Biochemist: Which surface does this antibody Fv cover? The target is a RelE/StbE family addiction module toxin from Dethiosulfovibrionaceae.

Target: MDWTIEWSERSLKDLQSLEKQVRNRVYSYLDVISKLPNPRLRGRSLTGNLDEYWRYRIGDYRVICDIQDNRLIVLILQVGHRRDIYKRRSLMR

Starting Fv: VH: QVQLKESGPGLVAPSQSLSITCTVSGFSLTDYSINWVRQPPEKGLEWLGMIIFFGKTKYNSALKSRLSITKDNSKSQVFLKMNSLQTDDTARYYCAMSDDDTSADYWGQGTLVTVSA VL: NIMMTQSPSSLAVSAGEKVTMSCKSSQSLFSPNSGKNALAWYQQKPGQSPKLLIYWVSTRASGVPDRFTGSGSGTDFTLTINSVQTEDLAVYYCHQDYKGSTFGGGTKLEIK

This is the structural model for those sequences.
Amino acid sequence: MDWTIEWSERSLKDLQSLEKQVRNRVYSYLDVISKLPNPRLRGRSLTGNLDEYWRYRIGDYRVICDIQDNRLIVLILQVGHRRDIYKRRSLMR
Amino acid sequence: QVQLKESGPGLVAPSQSLSITCTVSGFSLTDYSINWVRQPPEKGLEWLGMIIFFGKTKYNSALKSRLSITKDNSKSQVFLKMNSLQTDDTARYYCAMSDDDTSADYWGQGTLVTVSA
Amino acid sequence: NIMMTQSPSSLAVSAGEKVTMSCKSSQSLFSPNSGKNALAWYQQKPGQSPKLLIYWVSTRASGVPDRFTGSGSGTDFTLTINSVQTEDLAVYYCHQDYKGSTFGGGTKLEIK
């Protein structure tokens, strides 16, 4: 049973702003996710108050989604470049 | 470098509304969430709510009817509005940054709001 | 609402002594989704903003000395300072963010 990937208005704008190569990698990754029996077999939940949301990592990008089990939908909420302010500090030399 | 700074009115009359702006630098509001926390004088910390990096908000259920949190990503500003102030809303109000994996680890200095006739 | 109860409310020790303080939640803080207990510890020195010490019960935040250790699970949590330094004078708050967000009442640590 396949899962349906849906996109929020915001995440569609995120997707359109990506380089073609990155956008294709995101599509390919999510195609795999849509065919898993459980989309939670990849990625991990956010923590605390945000633990109802799920995150996938695709290279330096992250995909935030709402997995709606009752509708078999993975709703993409945001696609963004992962900037780690601690990583930037460690690279300052 | 990560910085957060709260700017508020200082003194507010009872029954009026509070508006506080958190101005951030060194990170994007599309990457990190902002929490609001207050501390009455000589008392403990109380979480008010948050705006998550992808835009959704969560509120302290006891205060939810009086609170509104919004942001402007392009101006690097987060706004707290609280209605129907009373004297027990006197506190230092903080904004604090969190990410999707950790608790809030960068805090502003806070701004004192006094509610007095 | 999840209530957070800290004990003791205050204590005083000499520098170099070991300190433990307790935090109890009214409900389990374990999230099956994340596999984590959503418990953190904050330090607030006089006149300063709170500083994150520990999250997920036992994970030290960046730059936090290893004399600070956290432990516990479910509803019972402990912060330990192995060898207290004079700069550790502060109020320590536990915090949950599993359902809503709640701080404990704080434990005030004084150095004799």

Structural biologist: It covers a loop from Ser45 to Tyr53 and nearby strands bearing Ile64, Leu77 and Gln78, with several arginines alongside. All structures and outcomes here are a model's predictions, not laboratory measurements. Numbering is sequential along each chain. Antibody residues are marked heavy or light, and the rest belong to the target.

Biochemist: What comes of heavy threonine 30 to phenylalanine with light asparagine 33 to methionine?

Structural biologist: The variant scores below the start. Originally, heavy Thr30 hydrogen-bonds through its backbone to Gln78, and light Asn33 bonds to Ser45 and the Asp51 backbone. The new complex cannot be placed reliably, so the cause stays open.

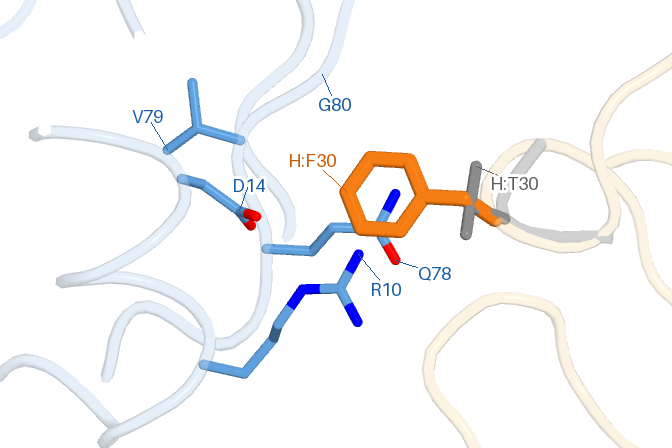
Heavy threonine 30 to phenylalanine near target Arg10 and Gln78, with the old side chain gray, the new one orange and target residues blue. The close-ups each come from a single predicted structure, whose polar contacts are dashed; a bond that most other predictions lack is treated as absent in the text.

Biochemist: And heavy phenylalanine 54 to histidine?

Structural biologist: It ranks lower than the start. The phenylalanine lies against Tyr53, Ile64, Leu77 and Gln78. The variant's pose is uncertain, but a smaller, more polar ring probably suits this largely hydrophobic patch less well.

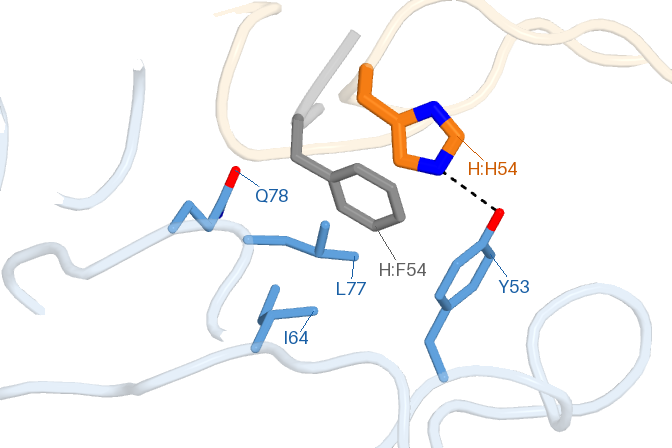
Heavy phenylalanine 54 to histidine, with target Tyr53, Ile64, Leu77 and Gln78.

Biochemist: Heavy aspartate 31 to serine, together with heavy aspartate 101 to asparagine?

Structural biologist: That pair is computed to be favorable and becomes the current lead. Heavy Ser31 keeps a backbone hydrogen bond to Arg62 and adds packing against Ile85. Heavy Asn101 trades salt bridges with Arg44, Arg55 and Arg57 for a backbone bond to Thr47. Those charge pairs seem dispensable, though neither substitution can take the credit alone.

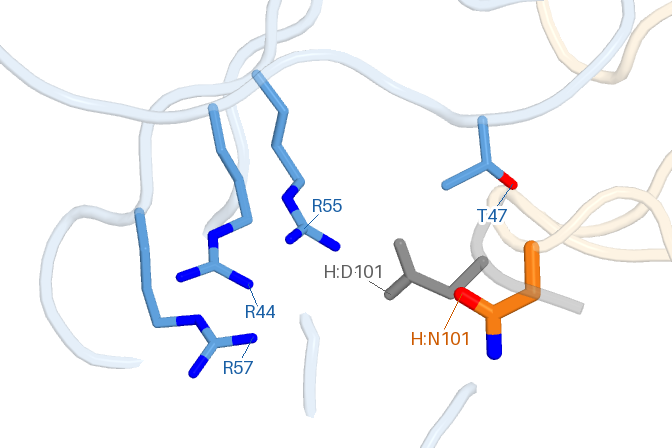
Heavy aspartate 101 to asparagine, with target Arg44, Thr47, Arg55 and Arg57.

Biochemist: What about light serine 101 to isoleucine?

Structural biologist: It ranks about level with the current lead and is not kept. The serine only grazes Asn49, and isoleucine finds no lasting contact, so little seems at stake.

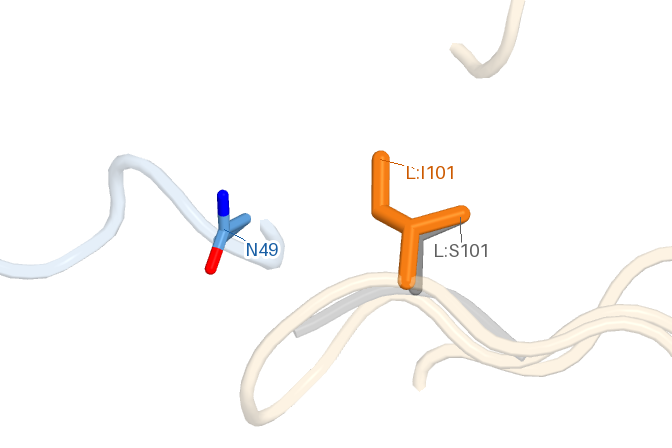
Light serine 101 to isoleucine, with target Asn49.

Biochemist: Heavy isoleucine 52 to valine plus light aspartate 97 to valine?

Structural biologist: This variant is more likely to bind, by the model, and both substitutions carry forward. Heavy Val52 still rests on Leu50, and light Val97 retains the bond between its backbone and that of Asn49. Heavy Phe53 gains a backbone bond to Gln78 and heavy Lys58 reaches Leu50, while heavy Tyr32 leaves Ile85. The benefit may lie in how the neighbors settle.

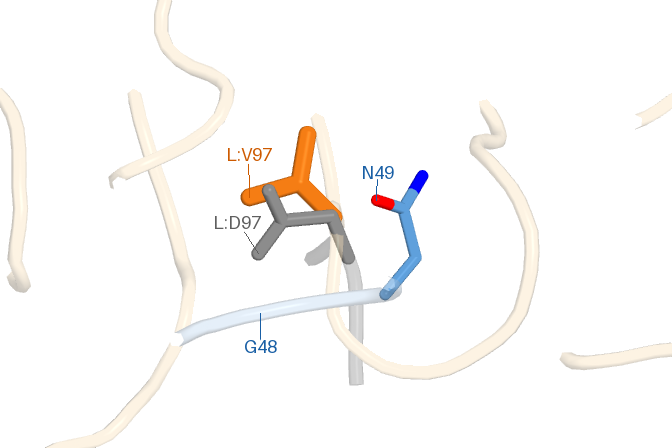
Light aspartate 97 to valine, with target Gly48 and Asn49.

Biochemist: How does heavy lysine 56 to arginine fare?

Structural biologist: It scores above the current lead and replaces it. Where lysine only brushes Tyr53, arginine hydrogen-bonds to it, packs against it and Leu77, and forms a salt bridge with Asp66. Both side chains are positive, so the gain plausibly comes from arginine's reach and its flat guanidinium group, which can pack and donate hydrogen bonds at once.

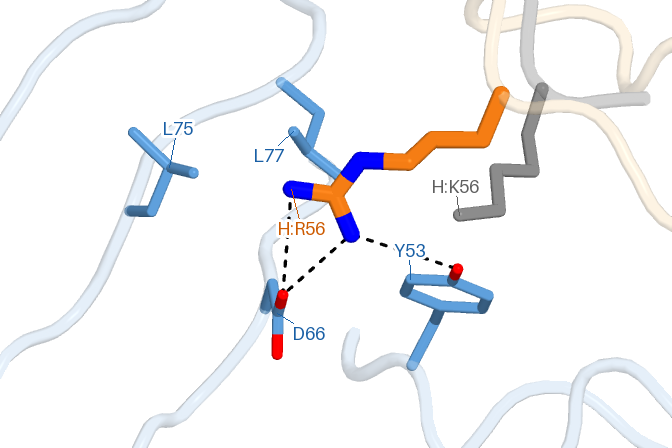
Heavy lysine 56 to arginine, with target Tyr53, Asp66, Leu75 and Leu77.

Biochemist: Heavy phenylalanine 53 to isoleucine, with heavy asparagine 101 to aspartate?

Structural biologist: That ranks far lower. In the current lead, heavy Phe53 nestles against Leu46, Ile64, Gln78 and Ile85, whereas heavy Asn101 hardly meets the target. Losing the ring is a reasonable suspect, but there is no dependable pose, and the aspartate may contribute.

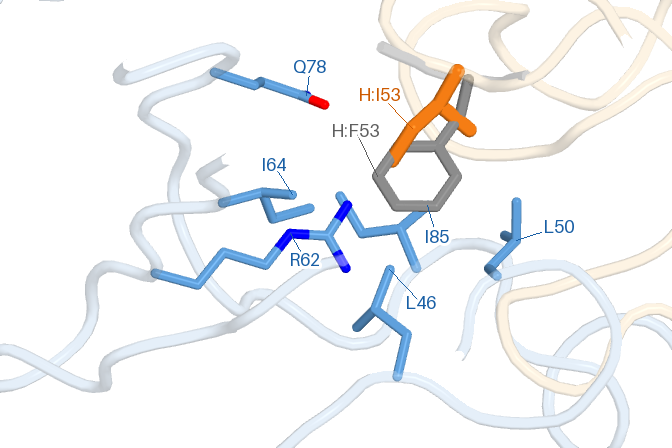
Heavy phenylalanine 53 to isoleucine, with target Leu46, Ile64, Gln78 and Ile85.

Biochemist: And heavy phenylalanine 53 to leucine, with heavy aspartate 105 to asparagine?

Structural biologist: The combination is computed to be unfavorable. The pose shifts, and leucine keeps Ile64 and the backbone bond to Gln78 but loses the ring's other packing. Heavy Asn105 also gives up a salt bridge with Arg88. An aliphatic side chain may cover this patch too poorly, although either loss could matter.

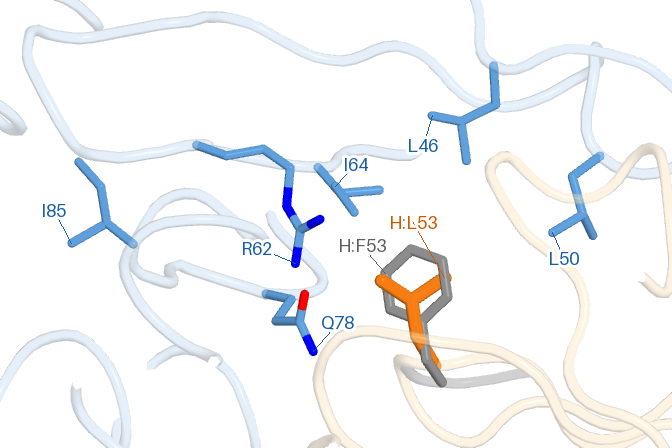
Heavy phenylalanine 53 to leucine, with target Leu46, Ile64, Gln78 and Ile85.

Biochemist: What of heavy lysine 58 to histidine and heavy asparagine 101 to serine?

Structural biologist: They score about the same as the current lead, which stays. Histidine exchanges the lysine's contacts with Asn49, Leu50 and Glu52 for packing and a hydrogen bond at Tyr53, while heavy Ser101 bonds to Arg88. Gains and losses may cancel.

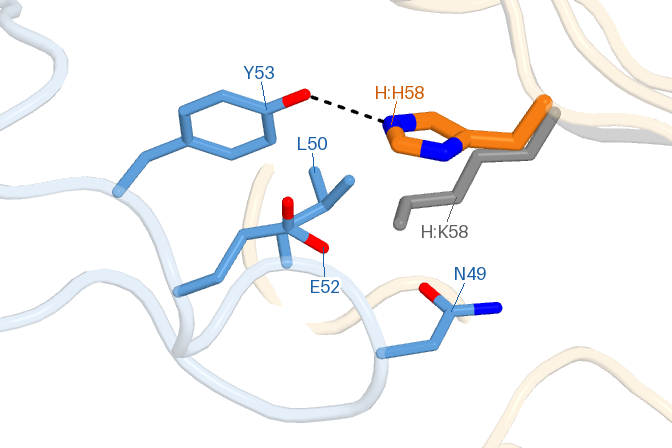
Heavy lysine 58 to histidine, with target Asn49, Leu50, Glu52 and Tyr53.

Biochemist: Heavy phenylalanine 54 to aspartate?

Structural biologist: By the model, it is less likely to bind. Aspartate hydrogen-bonds to Tyr53 but abandons Ile64, Leu77 and Gln78, and the antibody shifts, picking up bonds to Arg10. Taken with the histidine result, this suggests that the patch prefers a large nonpolar side chain.

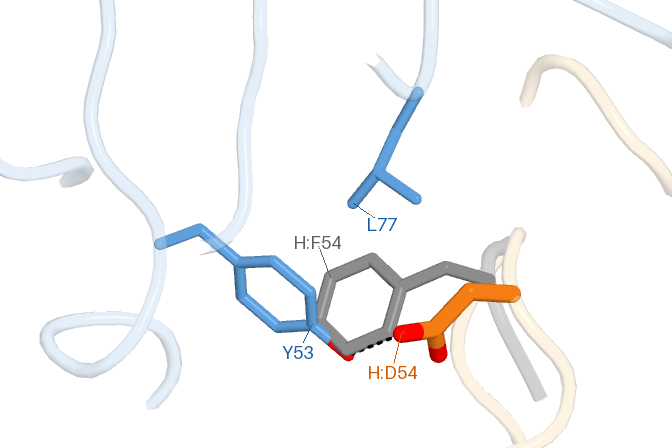
Heavy phenylalanine 54 to aspartate near target Tyr53 and Leu77, with the old binder laid onto the new pose.

Biochemist: Heavy serine 31 to aspartate, along with heavy asparagine 101 to aspartate?

Structural biologist: Restoring both starting residues scores below the current lead. Heavy Ser31 by now hydrogen-bonds to the backbones of Asp84 and Ile85, whereas aspartate there merely skims Arg62. Heavy Asp101 gains a salt bridge with Arg88 and a backbone bond to Thr47, yet the neutral pair is again preferred.

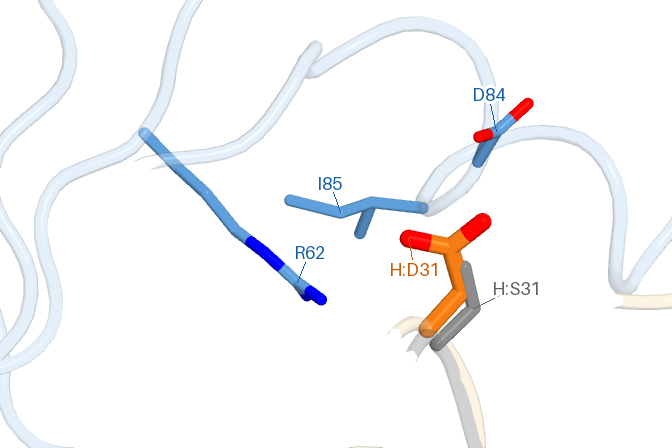
Heavy serine 31 to aspartate, with target Arg62, Asp84 and Ile85.

Biochemist: How about heavy serine 31 to glutamate with heavy lysine 58 to glycine?

Structural biologist: This variant scores far below the current lead. Glutamate loses the serine's hold on Asp84 and Ile85, perhaps because an acid is unwelcome near Asp84. Glycine removes the lysine's bond to the Asn49 backbone, its packing against Leu50 and its salt bridge with Glu52. Unlike histidine, it offers nothing in return, but the two effects cannot be separated.

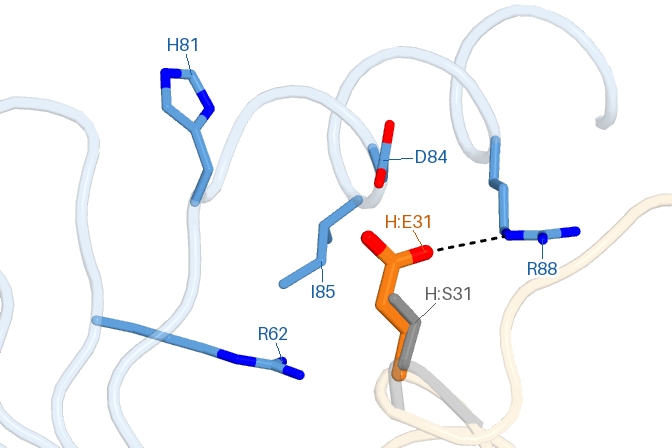
Heavy serine 31 to glutamate, with target Arg62, His81, Asp84 and Ile85.

Biochemist: Light asparagine 33 to threonine?

Structural biologist: It is computed to be roughly neutral, so asparagine stays. Hydrogen bonds to Ser45 and Asp51 fade to glancing contacts, while heavy Phe54 picks up Leu46. Either those bonds contribute little or the new packing compensates.

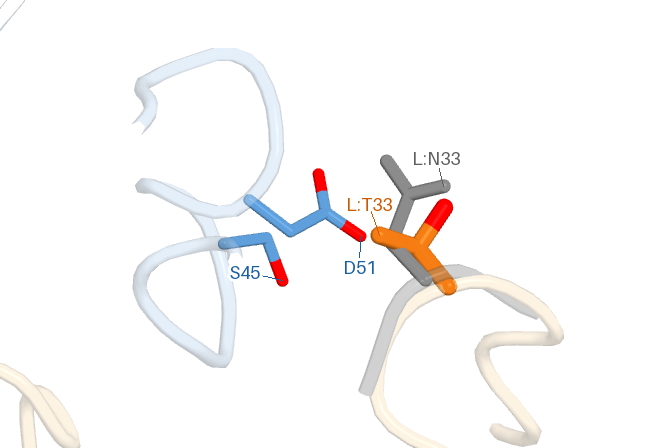
Light asparagine 33 to threonine, with target Ser45 and Asp51.

Biochemist: And light serine 34 to tyrosine?

Structural biologist: Tyrosine ranks lower. Both residues sit against Thr47, so the ring adds no partner. Elsewhere, heavy Tyr32 loses packing with Arg88 and heavy Thr102 with Asn49, although heavy Phe54 gains Leu46. The extra bulk may disturb the surrounding fit.

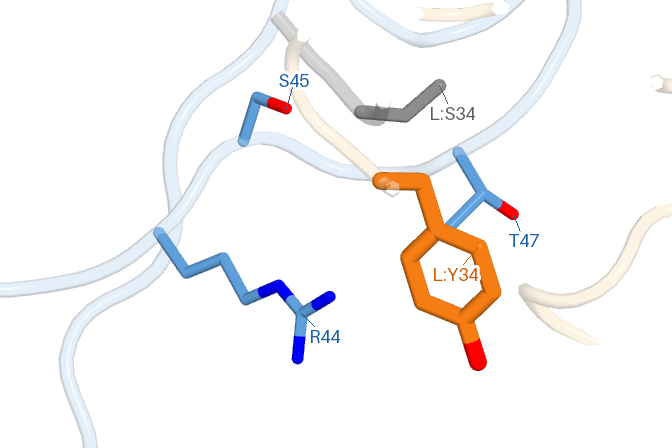
Light serine 34 to tyrosine, with target Arg44, Ser45 and Thr47.

Biochemist: What does heavy tyrosine 32 to lysine do?

Structural biologist: It ranks higher and becomes the current lead. Tyrosine bonds to the backbones of Lys87 and Arg88 and leans on Arg88, whereas lysine has no persistent target contact. The contacts do not explain this gain.

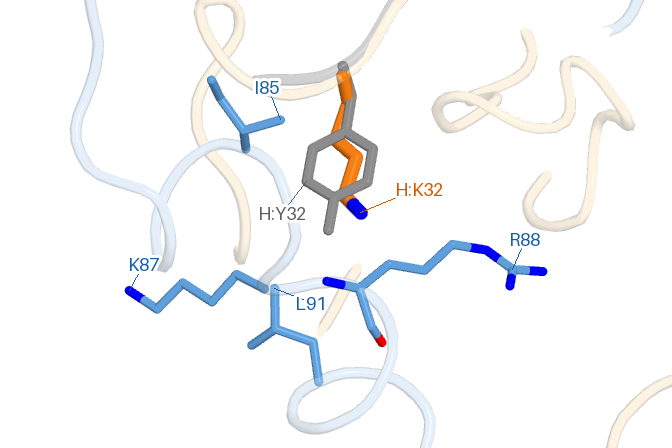
Heavy tyrosine 32 to lysine, with target Ile85, Lys87 and Arg88.

Biochemist: Heavy aspartate 99 to tyrosine?

Structural biologist: The model finds it about as likely to bind, and it is not retained. Aspartate has no regular partner on the target, while tyrosine meets Arg89 in a shifted pose. Its CDR-H3 neighbors gain contacts with Thr47, Asn49 and Leu50, but heavy Phe53, heavy Lys58 and light Ser34 all lose some grip, in what looks like an even trade.

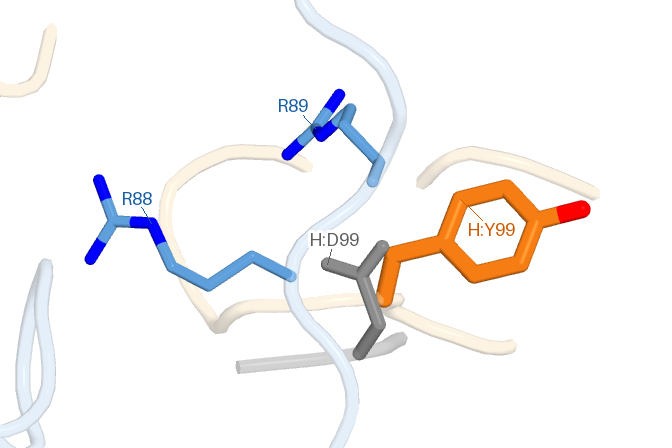
Heavy aspartate 99 to tyrosine, with target Arg88 and Arg89.

Biochemist: Light valine 97 to serine?

Structural biologist: That is computed to be unfavorable. The backbone bond to Asn49 survives, and heavy Lys58 even adds packing there, so the contacts give no clear reason. Valine might help shape its own loop.

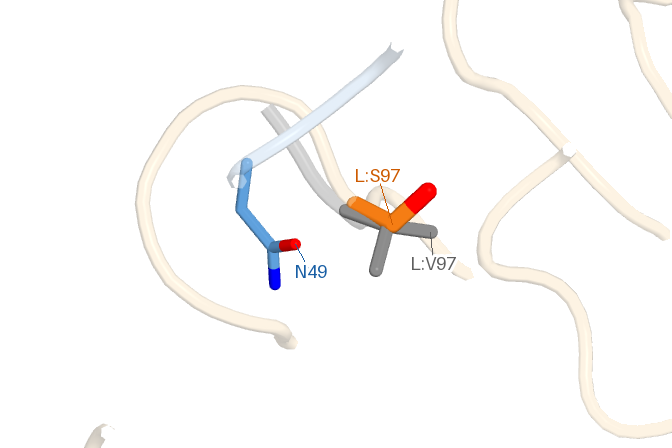
Light valine 97 to serine, with target Asn49.

Biochemist: Light valine 97 to isoleucine, with light tyrosine 98 to tryptophan?

Structural biologist: The pair scores below the current lead. Isoleucine keeps the backbone bond to Asn49, and tryptophan presses against Gly48 and Asp51, which tyrosine scarcely reaches. However, light Ser34 loses Thr47. Larger residues may crowd this loop, though neither is tested alone.

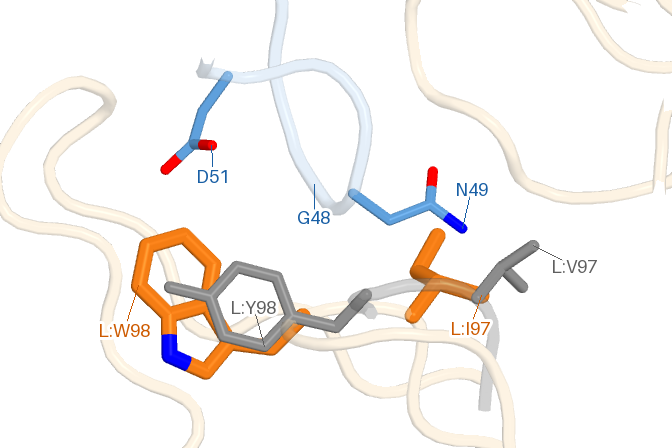
Light tyrosine 98 to tryptophan and light valine 97 to isoleucine, with target Gly48, Asn49 and Asp51.

Biochemist: Which design is best overall?

Structural biologist: The one carrying heavy Ser31, Lys32, Val52, Arg56 and Asn101, plus light Val97. It ranks far higher than the start, and its interface is predicted with confidence.

Its sequence: VH: QVQLKESGPGLVAPSQSLSITCTVSGFSLTSKSINWVRQPPEKGLEWLGMIVFFGRTKYNSALKSRLSITKDNSKSQVFLKMNSLQTDDTARYYCAMSDDNTSADYWGQGTLVTVSA VL: NIMMTQSPSSLAVSAGEKVTMSCKSSQSLFSPNSGKNALAWYQQKPGQSPKLLIYWVSTRASGVPDRFTGSGSGTDFTLTINSVQTEDLAVYYCHQVYKGSTFGGGTKLEIK

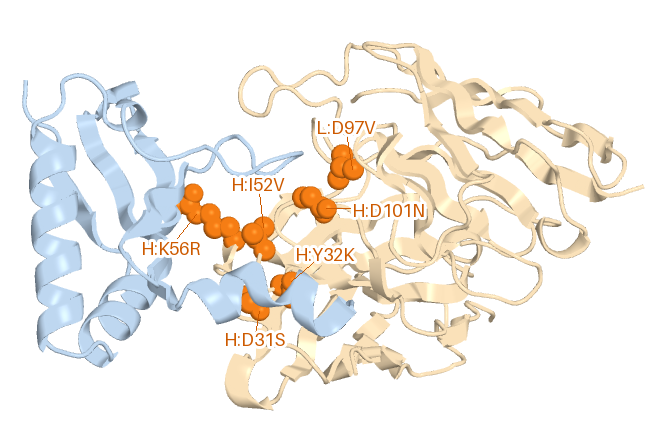
The whole final complex, with the target pale blue, the binder pale orange and side chains that differ from the start as orange spheres.

Biochemist: So what does this target want from a binder?

Structural biologist: The predictions favor an interface centered on CDR-H2. Phenylalanines at heavy 53 and 54 cover the patch formed by Leu46, Tyr53, Ile64, Leu77 and Gln78, with an aliphatic residue at heavy 52 against Leu50. Arginine at heavy 56 reaches Asp66, and heavy Lys58 pairs with Glu52, though histidine there is tolerated in one combination. Heavy Asp100, never varied, pairs with Arg55, while the light chain holds Asn49 through backbone bonds and Asp51 through polar side chains.

They also favor serine at heavy 31 together with a neutral residue at heavy 101, lysine over tyrosine at heavy 32, and valine at light 97. They disfavor polar replacements at heavy 54 and bulk at light 34. On the weaker evidence of paired substitutions, they also disfavor aliphatic residues at heavy 53, acids at heavy 31, glycine at heavy 58 and enlarging light 97 and 98. Despite the target's many arginines, an extra salt bridge does not by itself ensure better predicted binding.